Side-chain swaps in a minibinder against shikimate kinase

The target was shikimate kinase from Bacilli.

Target sequence: MGAGKTTVGEILSELTALPQIDIDSEIIAEQGCPVSDIFEQKGEQGFRDLEHQKLKEVLQKKAIISTGGGIVLRPENREVLKSFSPVIYLKTDPAIFLERLEGDTTRPLVQEKTPAEIRAIFEPRIQLYEETADFIIETDELNQAEVAAAILKVLAEQ

Starting binder sequence: QIIIIDPFSNSLRDIADNMIIIVEATLEEHGYELETVSAAYGPNKLGVRVRHDGKAYIIKDGDDFEFLLEQLQ

The predicted pose of the binder on its target:
């Protein structure tokens, strides 16, 4: 399957008997090429346009819908998400996430920054996630199965 | 139906989005305003393209970033 985000979605899909939809995967399937080719052919704005259209399309489906953080950048997406329920934000401390990351590009950019400086850099984006979501799940001390259980518990308490 | 927003996954897409946030913030700290910032992907590569004054810079690592900062002074 995909990276870790689809694993929470897979667990939820099994527990709820709803199909799983990942917005990036749907865009890839529809375009017939990976995200990297889409960015090269259409630019970032072109990808964001596809993302917006796909979000509107999946609203008509009964599913576990997974999306990346960029979805909140477009105000129209935030309005669509706010009109929908439930939207769950899986909150991870960005300083913890960046420490765990393997790769040649991200880690060197943050080596000289304190955790507090990293959190401050992400604060404007975090405010968009929190403004948009109905529920927030703190994930830093939870494995994927525990995250899925926390989501269902929060929804059952409504 | 449930919508999950997971911005800190290990997907190349989320890593690229997070790199853009870091690069933009760091350049703003140094007093630079950017025309565009975008992710540059390759089959096995992840990077950030910064466009300033009609020139494009590809940032794949810390050395690339230091070079960009030197050019913007």
């Amino acid at each position: 399957m995909g990276a870790g985000k689809t694993t929470v979605g897979e667990i939820l899909s099994e527990l709820t008997a709803l199909p799983q939809i990942d917005i990036d995967s749907e865009i890839i399937a529809e375009q017939g090429c990976p995200v990297s080719d889409i960015f090269e052919q259409k630019g970032e704005q072109g990808f964001r346009d596809l993302e917006h259209q796909k979000l509107k399309e999946v609203l008509q489906k009964k599913a576990i819908i997974s999306t990346g953080g960029g979805i909140v950048l477009r105000p129209e997406n935030r309005e669509v998400l706010k009109s929908f329920s439930p939207v769950i934000y899986l909150k991870t401390d960005p300083a913890i996430f960046l420490e765990r990351l393997e790769g040649d590009t991200t880690r060197p950019l943050v080596q000289e920054k304190t955790p507090a400086e990293i959190r401050a850099i992400f604060e404007p984006r975090i405010q968009l996630y929190e403004e948009t979501a109905d529920f927030i799940i703190e994930t830093d001390e939870l494995n994927q199965a525990e995250v899925a259980a926390a989501i269902l518990k929060v929804l059952a308490e409504q | 139906q449930i919508i999950i927003i997971d911005p800190f996954s290990n997907s190349l897409r989320d890593i690229a989005d997070n790199m853009i946030i870091i690069v933009e913030a760091t350049l703003e700290e140094h007093g630079y305003e950017l025309e565009t910032v975008s992710a540059a992907y390759g089959p096995n590569k992840l990077g950030v393209r910064v466009r300033h004054d009609g020139k494009a810079y590809i940032i794949k690592d810390g050395d690339d970033f230091e070079f960009l900062l030197e050019q913007l002074q």

Every structure and binding outcome here was computed, and none was measured.

1. With the starting design as the baseline, M19->E and T26->I left predicted affinity about level, and neither was kept. Both sat in the binder's first helix. Methionine had rested against target T105 and T106, whereas glutamate reached only T106. Isoleucine made fuller contact with target K113 than threonine had, and binder R13 gained a salt bridge to target D24. The small gains and losses may have cancelled.

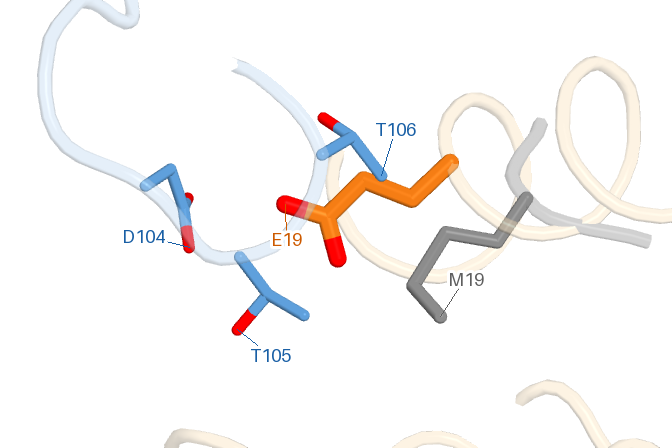
M19->E beside target D104, T105 and T106, with the old side chain gray, the new one orange and target residues blue. Each close-up shows one of several predicted models, with close polar atoms joined by dashes; some don't hold up in repeat predictions, and the text doesn't count them.

2. R13->Y yielded a binder predicted to grip about as firmly as the best design so far, and it was not adopted. In the first helix, arginine had lain against target F39, close to the like charge of target R48. Tyrosine removed that charge pairing and touched target D24, V35, F39 and F47. An aromatic ring apparently suited this partly hydrophobic patch without improving on arginine.

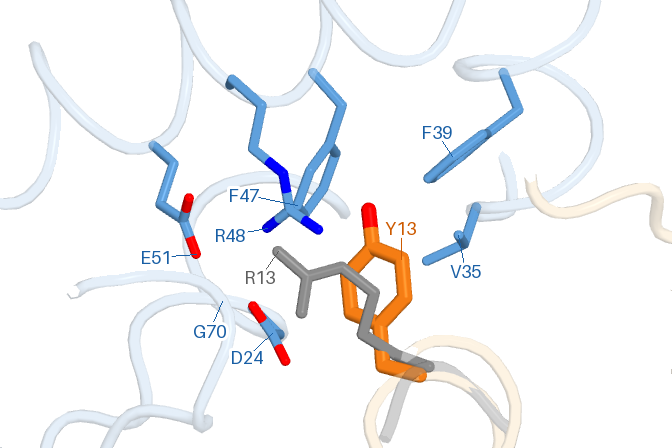
R13->Y among target D24, V35, F39, F47 and R48.

3. On this prediction, M19->Q with A25->S made binding no different, so the starting design stayed. Within the first helix, glutamine preserved methionine's contact with target T106 and hydrogen-bonded to target T105, while serine met target I121 as alanine had. Both positions seemed to accept a polar side chain.

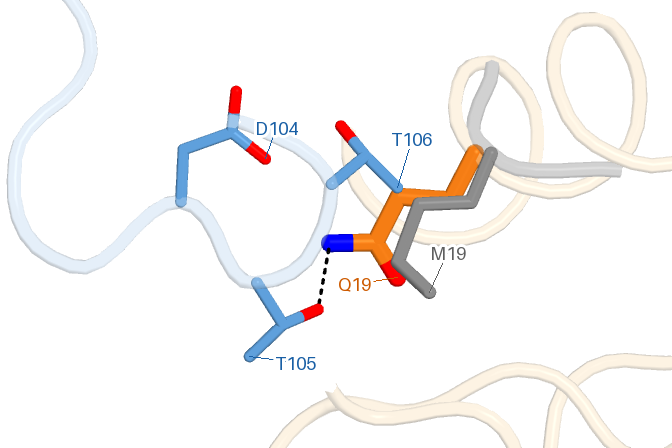
M19->Q next to target D104, T105 and T106.

4. This step evaluated Q1->R with A25->Q, and the result was modelled to bind about as tightly as the best design so far. At the binder's N terminus, arginine hydrogen-bonded to the backbone of target L59 instead of K61 and stayed against target K62 and F84. In the first helix, Q25 retained the contact with target I121. The contacts were largely rearranged or preserved, and neither swap was kept.

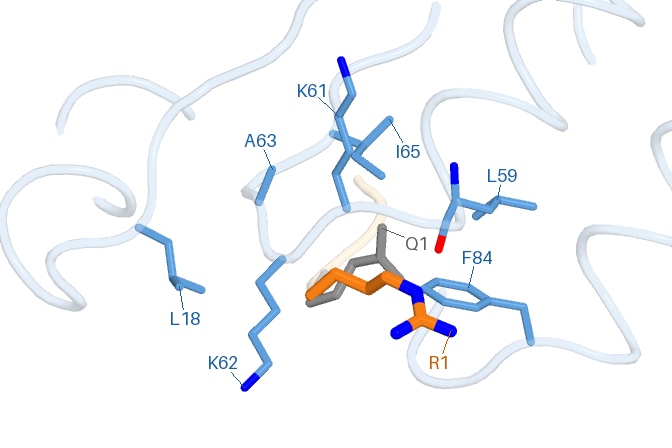
Q1->R near target L59, K61, K62 and F84.

5. With I21->P and I22->K in place, predicted binding was far weaker than for the best design so far, and both were dropped. In the first helix, I21 had leaned on target F122 and R125, and I22 on target L98, V110 and F122. The variant could not be placed reliably on the target. Proline may have disrupted the helix, and lysine may have brought charge into a hydrophobic patch, but their effects were not separated.

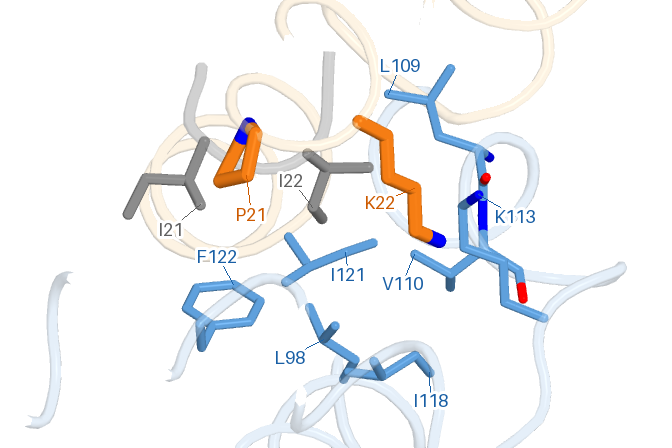
I21->P and I22->K overlaid on the earlier pose, with target L98, V110, I121 and F122.

6. Against the best design so far, D14->Y and I22->T sharply lowered predicted affinity and were discarded. Both lay in the first helix, where D14 had only grazed target G68 and G69. No dependable complex emerged. Threonine may have been too small and polar for the hydrophobic site of binder I22, or tyrosine too bulky beside the target's glycines.

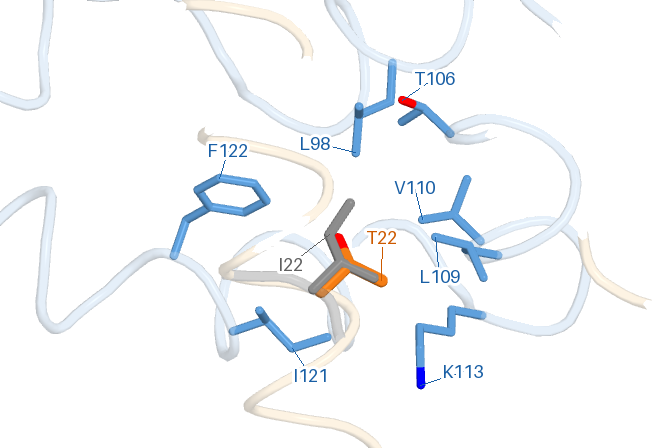
I22->T overlaid on the earlier pose, with target L98, V110 and F122.

7. N18->D with M19->Q yielded a binder expected to grip far less firmly than the best design so far, and the pair was set aside. These first-helix residues had contacted target F122 (from N18) and target T105 and T106 (from M19), but their new contacts were uncertain. Since M19->Q had been tolerated in step 3, suspicion fell on placing aspartate's charge beside an aromatic ring, although that swap was never tried alone.

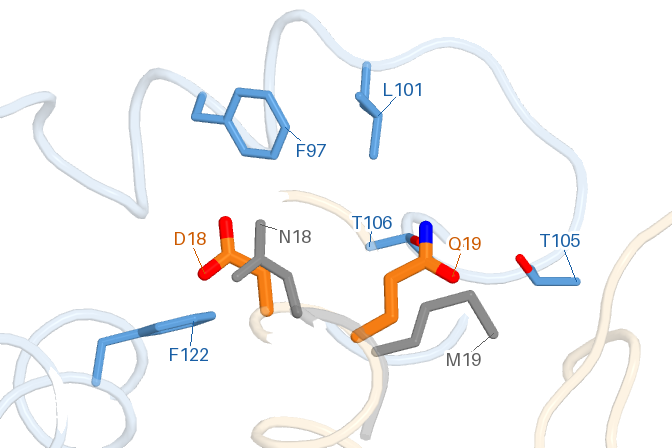
N18->D and M19->Q overlaid on the earlier pose, with target F97, T105, T106 and F122.

8. As modelled, D6->Y with F65->L made binding stronger, and both entered the best design so far. In the first strand, tyrosine preserved aspartate's backbone pairing with target T67 and contact with target L90, and also reached target G4 and K5. In the second helix, leucine only brushed target L109, where phenylalanine had sat more fully. Salt bridges appeared from binder R13 to target D24 and from binder D14 to target K5. These may have helped, but neither swap could be credited alone.

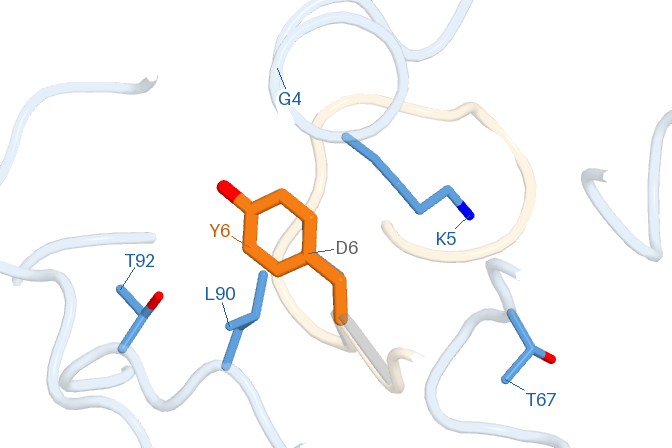
D6->Y beside target G4, K5, T67 and L90.

9. The swap under evaluation was I5->R, which gave a far looser predicted binder than the best design so far and was rejected. From the first strand, isoleucine had nestled among target T67, I71 and V87. Arginine kept the backbone hydrogen bonds to target I88 and L90 but moved against target V72 and Y129, and the bridge from binder D14 to target K5 disappeared. A long, charged side chain probably fitted this mostly hydrophobic site poorly, even with the strands still paired.

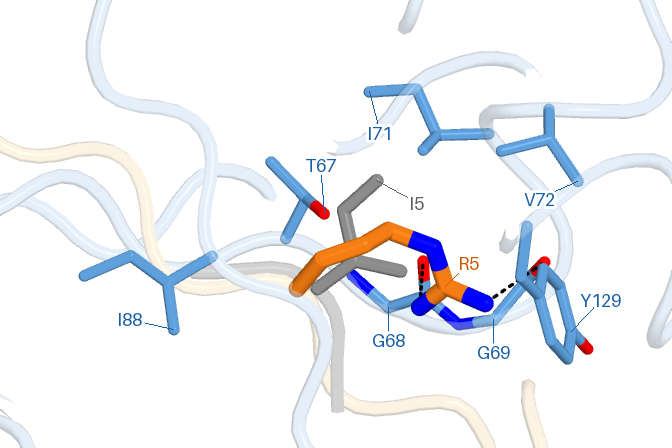
I5->R among target T67, I71, V72 and Y129.

10. With I59->M and D61->K in place, computed binding was much weaker than for the best design so far, so neither went forward. I59, in the fourth strand, had made only glancing contact with target L109, while D61, in a loop, had rested on target T106. The variant had no trustworthy placement. Reversing a charge near target R107 was a plausible cause, though methionine could also have disturbed the binder's own packing.

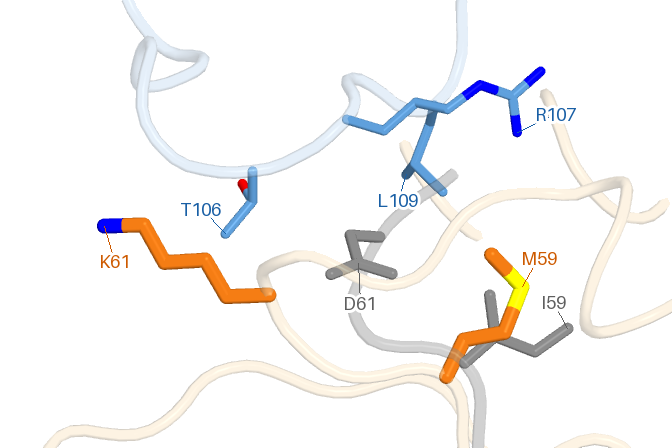
I59->M and D61->K overlaid on the earlier pose, with target T106, R107 and L109.

11. Relative to the best design so far, R13->K greatly lowered predicted affinity and was not kept. This first-helix arginine had by now formed salt bridges with target D24 and E51 while lying against target V35, F39 and F47. Lysine preserved the charge, yet its binding arrangement was uncertain. Because tyrosine had been tolerated in the starting design, a broad, flat side-chain end may have mattered more than positive charge.

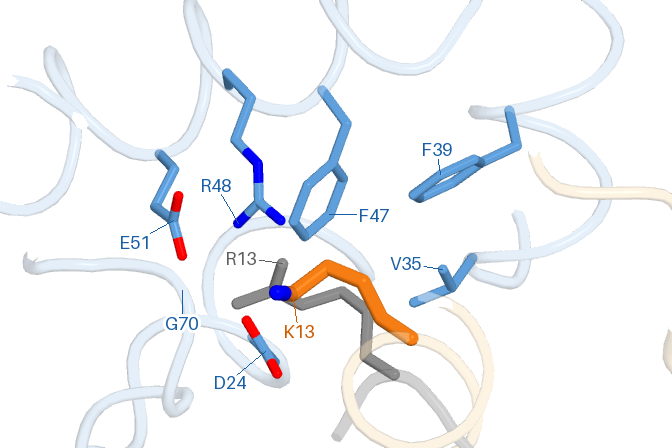
R13->K among target D24, V35, F39, F47 and E51.

12. D17->G yielded a binder predicted to hold the target much less firmly than the best design so far, and aspartate was retained. It had linked the first helix to target R125 through a salt bridge. Glycine has no side chain to make that link and also tends to destabilize helices. Either effect could explain why no reliable complex was obtained.

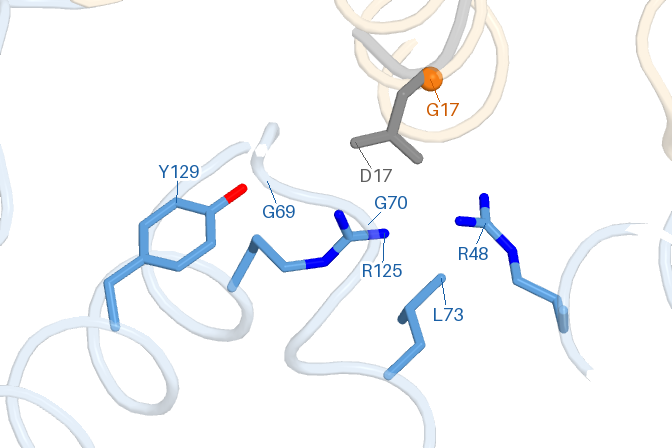
D17->G overlaid on the earlier pose, with target R48, R125 and Y129.

13. On this prediction, I4->Q made binding weaker, and it was dropped. Glutamine maintained the first strand's backbone pairing with target I65 and T67 and its contact with target L90. It even added hydrogen bonds, including to target S66 and the backbone of target K5, although binder I5 lost contact with target T67. The new bonds probably did not repay the cost of taking a polar amide out of water.

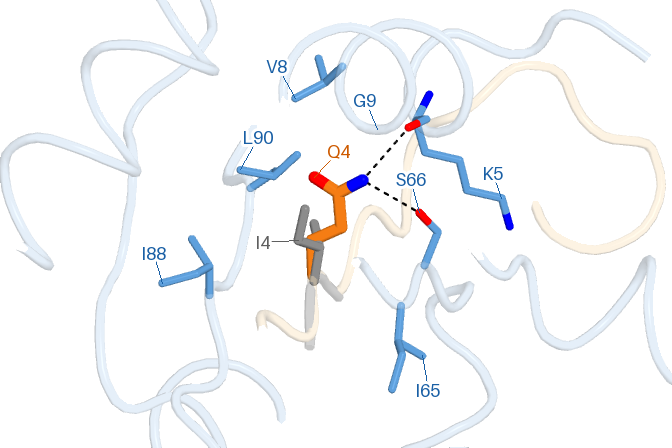
I4->Q near target K5, I65, S66 and L90.

14. This step evaluated I20->K, and the result was a tighter predicted binder than the best design so far, which it replaced. Isoleucine, in the first helix, had made no consistent contact with the target, whereas lysine formed a salt bridge with target E44. Binder D17 gained a bridge to target R48 while approaching the like charge of target E44, and binder Y6 and D14 lost their contacts with target K5. Giving an idle position a complementary charge was the likely benefit.

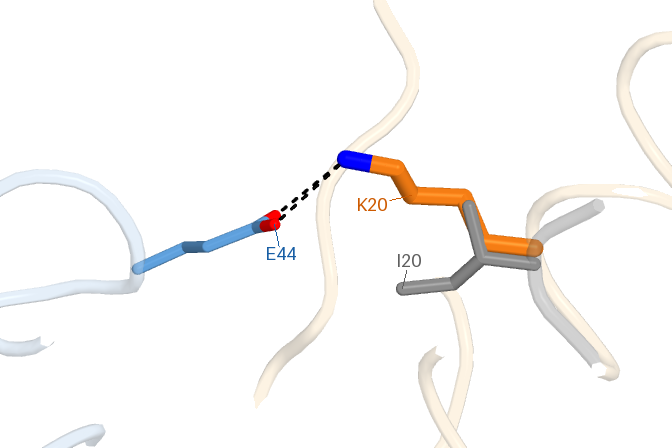
I20->K beside target E44.

15. With I5->R in place again, now alongside binder K20, predicted binding was far weaker than for the best design so far. Arginine preserved the strand pairing and the contact with target I71, exchanged target T67 and V87 for V72 and T132, and hydrogen-bonded to T132. Binder D17 lost its bridge to target R125. The repeated loss suggested that a hydrogen bond could not offset burying a charge here, and isoleucine stayed.

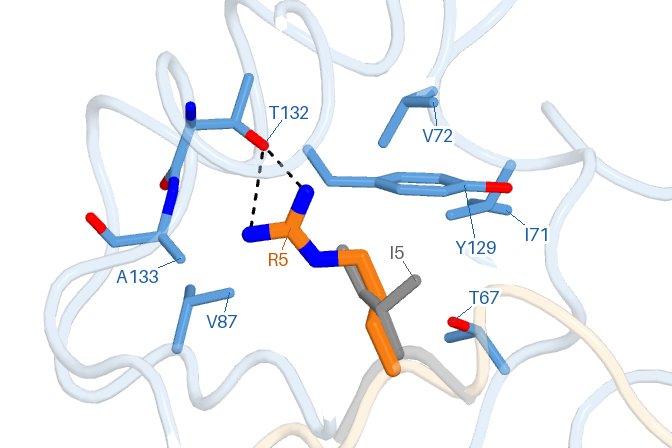
I5->R among target I71, V72, V87 and T132.

16. With the best design so far as the baseline, Q1->M and S38->M steeply lowered computed affinity, and both were discarded. The terminal glutamine had hydrogen-bonded to target S85 and the backbone of target L59 and K61. S38, in the second strand, had touched target F39 and E44. The variant's position on the target was unresolved, so lost hydrogen bonds at the terminus and a poor fit for methionine in the strand both remained possible.

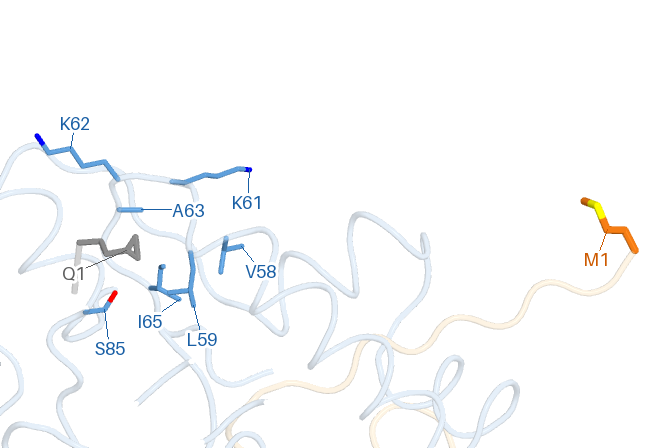
Q1->M overlaid on the earlier pose, with target L59, K61, K62 and S85.

17. S9->K with D63->F yielded a binder expected to grip far less firmly than the best design so far, and neither was adopted. S9, in the loop after the first strand, had only skimmed target F97, as D63 in the second helix had target R107. Such light contacts did not explain so large a loss, and no credible complex was available to show what replaced them.

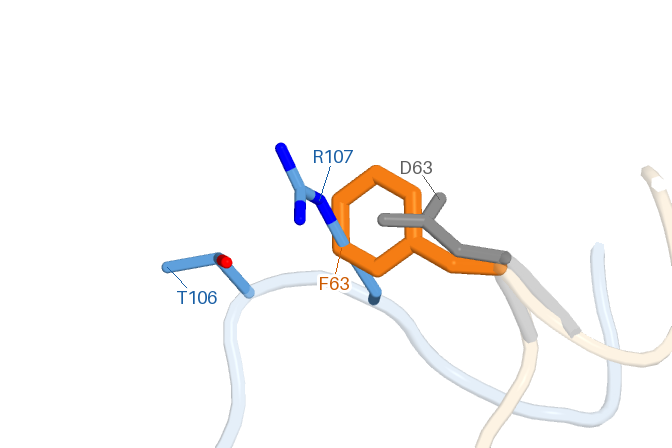
D63->F overlaid on the earlier pose, with target T106 and R107.

18. As predicted here, Y6->D with S38->I made binding stronger, and both were carried forward. The restored aspartate kept the first strand's contacts with target T67 and L90. In the second strand, isoleucine, like serine, met target F39 and E44 and hydrogen-bonded to E44 through its backbone. Binder I4 regained target L12, while binder R13 lost its bridge to target E51. Isoleucine may have covered target F39 better, but the contacts gave no clear explanation and the swaps were not separated.

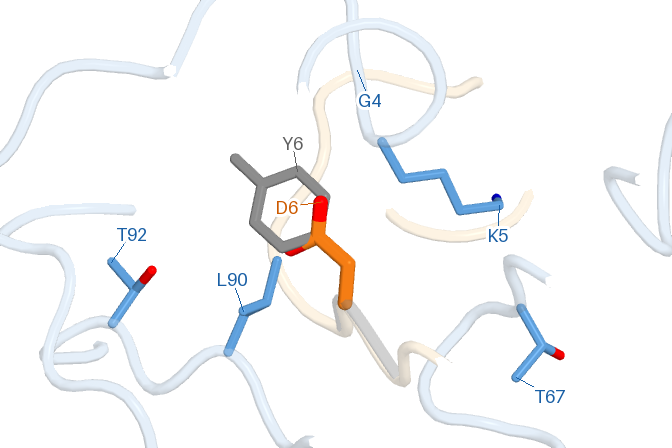
Y6->D beside target G4, K5, T67 and L90.

19. The pair under evaluation was D14->A and N44->S, which gave a far looser predicted binder than the best design so far and was not kept. D14, in the first helix, had lightly touched target G68 and G69, and the backbone of loop residue N44 had hydrogen-bonded to target S36. Neither replacement held a lasting contact. Binder I22, A40 and G62 also lost their links to target L109, E40 and R107, respectively, suggesting a wider shift that could not be assigned to either swap.

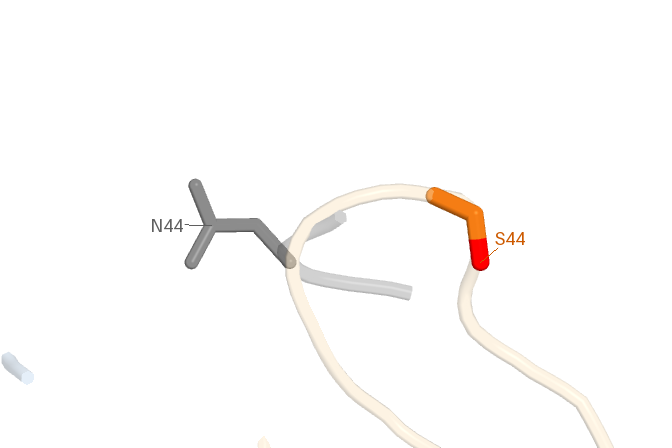
N44->S, with the old binder overlaid on the new pose and no target residue near enough to draw.

The best design overall came from step 18. It differed from the start by I20->K, S38->I and F65->L, and was predicted to bind far more strongly, with a confidently modelled interface.

Final binder sequence: QIIIIDPFSNSLRDIADNMKIIVEATLEEHGYELETVIAAYGPNKLGVRVRHDGKAYIIKDGDDLEFLLEQLQ

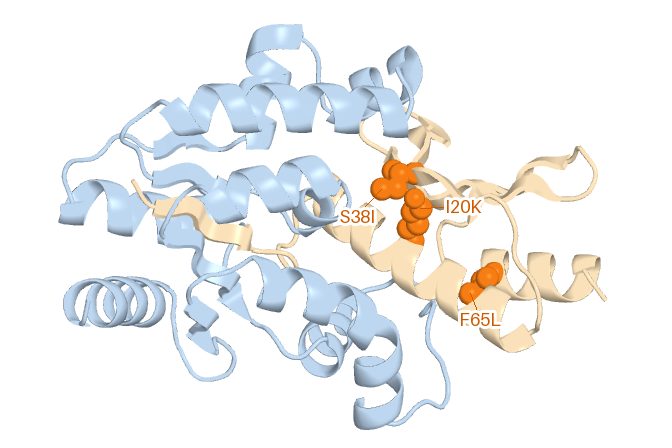
The final complex, with the target pale blue, the binder pale orange and side chains that differ from the start as orange spheres.

The predictions favored a binder whose first strand, I2 through D6, paired with the target's backbone on both sides, along A63 to T67 and P86 to L90. Hydrophobic side chains suited binder positions 2 to 5, and glutamine at 4 or arginine at 5 cost predicted affinity despite intact pairing. Binder F8, I15, I21 and I22 provided further hydrophobic cover around target F97, L98, L101 and F122, while binder I38 met target F39 and binder L65 met target L109.

Around these contacts, the favored design placed binder R13 by target D24 and its aromatic neighbors, binder D17 by target R48, and binder K20 by target E44. Binder E29 and D63 paired with target K113 and R107. Binder positions 19, 25 and 26 tolerated the changes in the early steps, and position 6 appeared in improved designs as both tyrosine and aspartate.

The predictions argued against lysine at binder position 13 and glycine at 17. Less certainly, because the swaps came in pairs, they disfavored proline at 21, polar residues at 22, aspartate at 18, and replacing the aspartates at 14, 61 and 63. Overall, they favored keeping buried positions hydrophobic and adding charge where an opposite charge on the target lay within reach.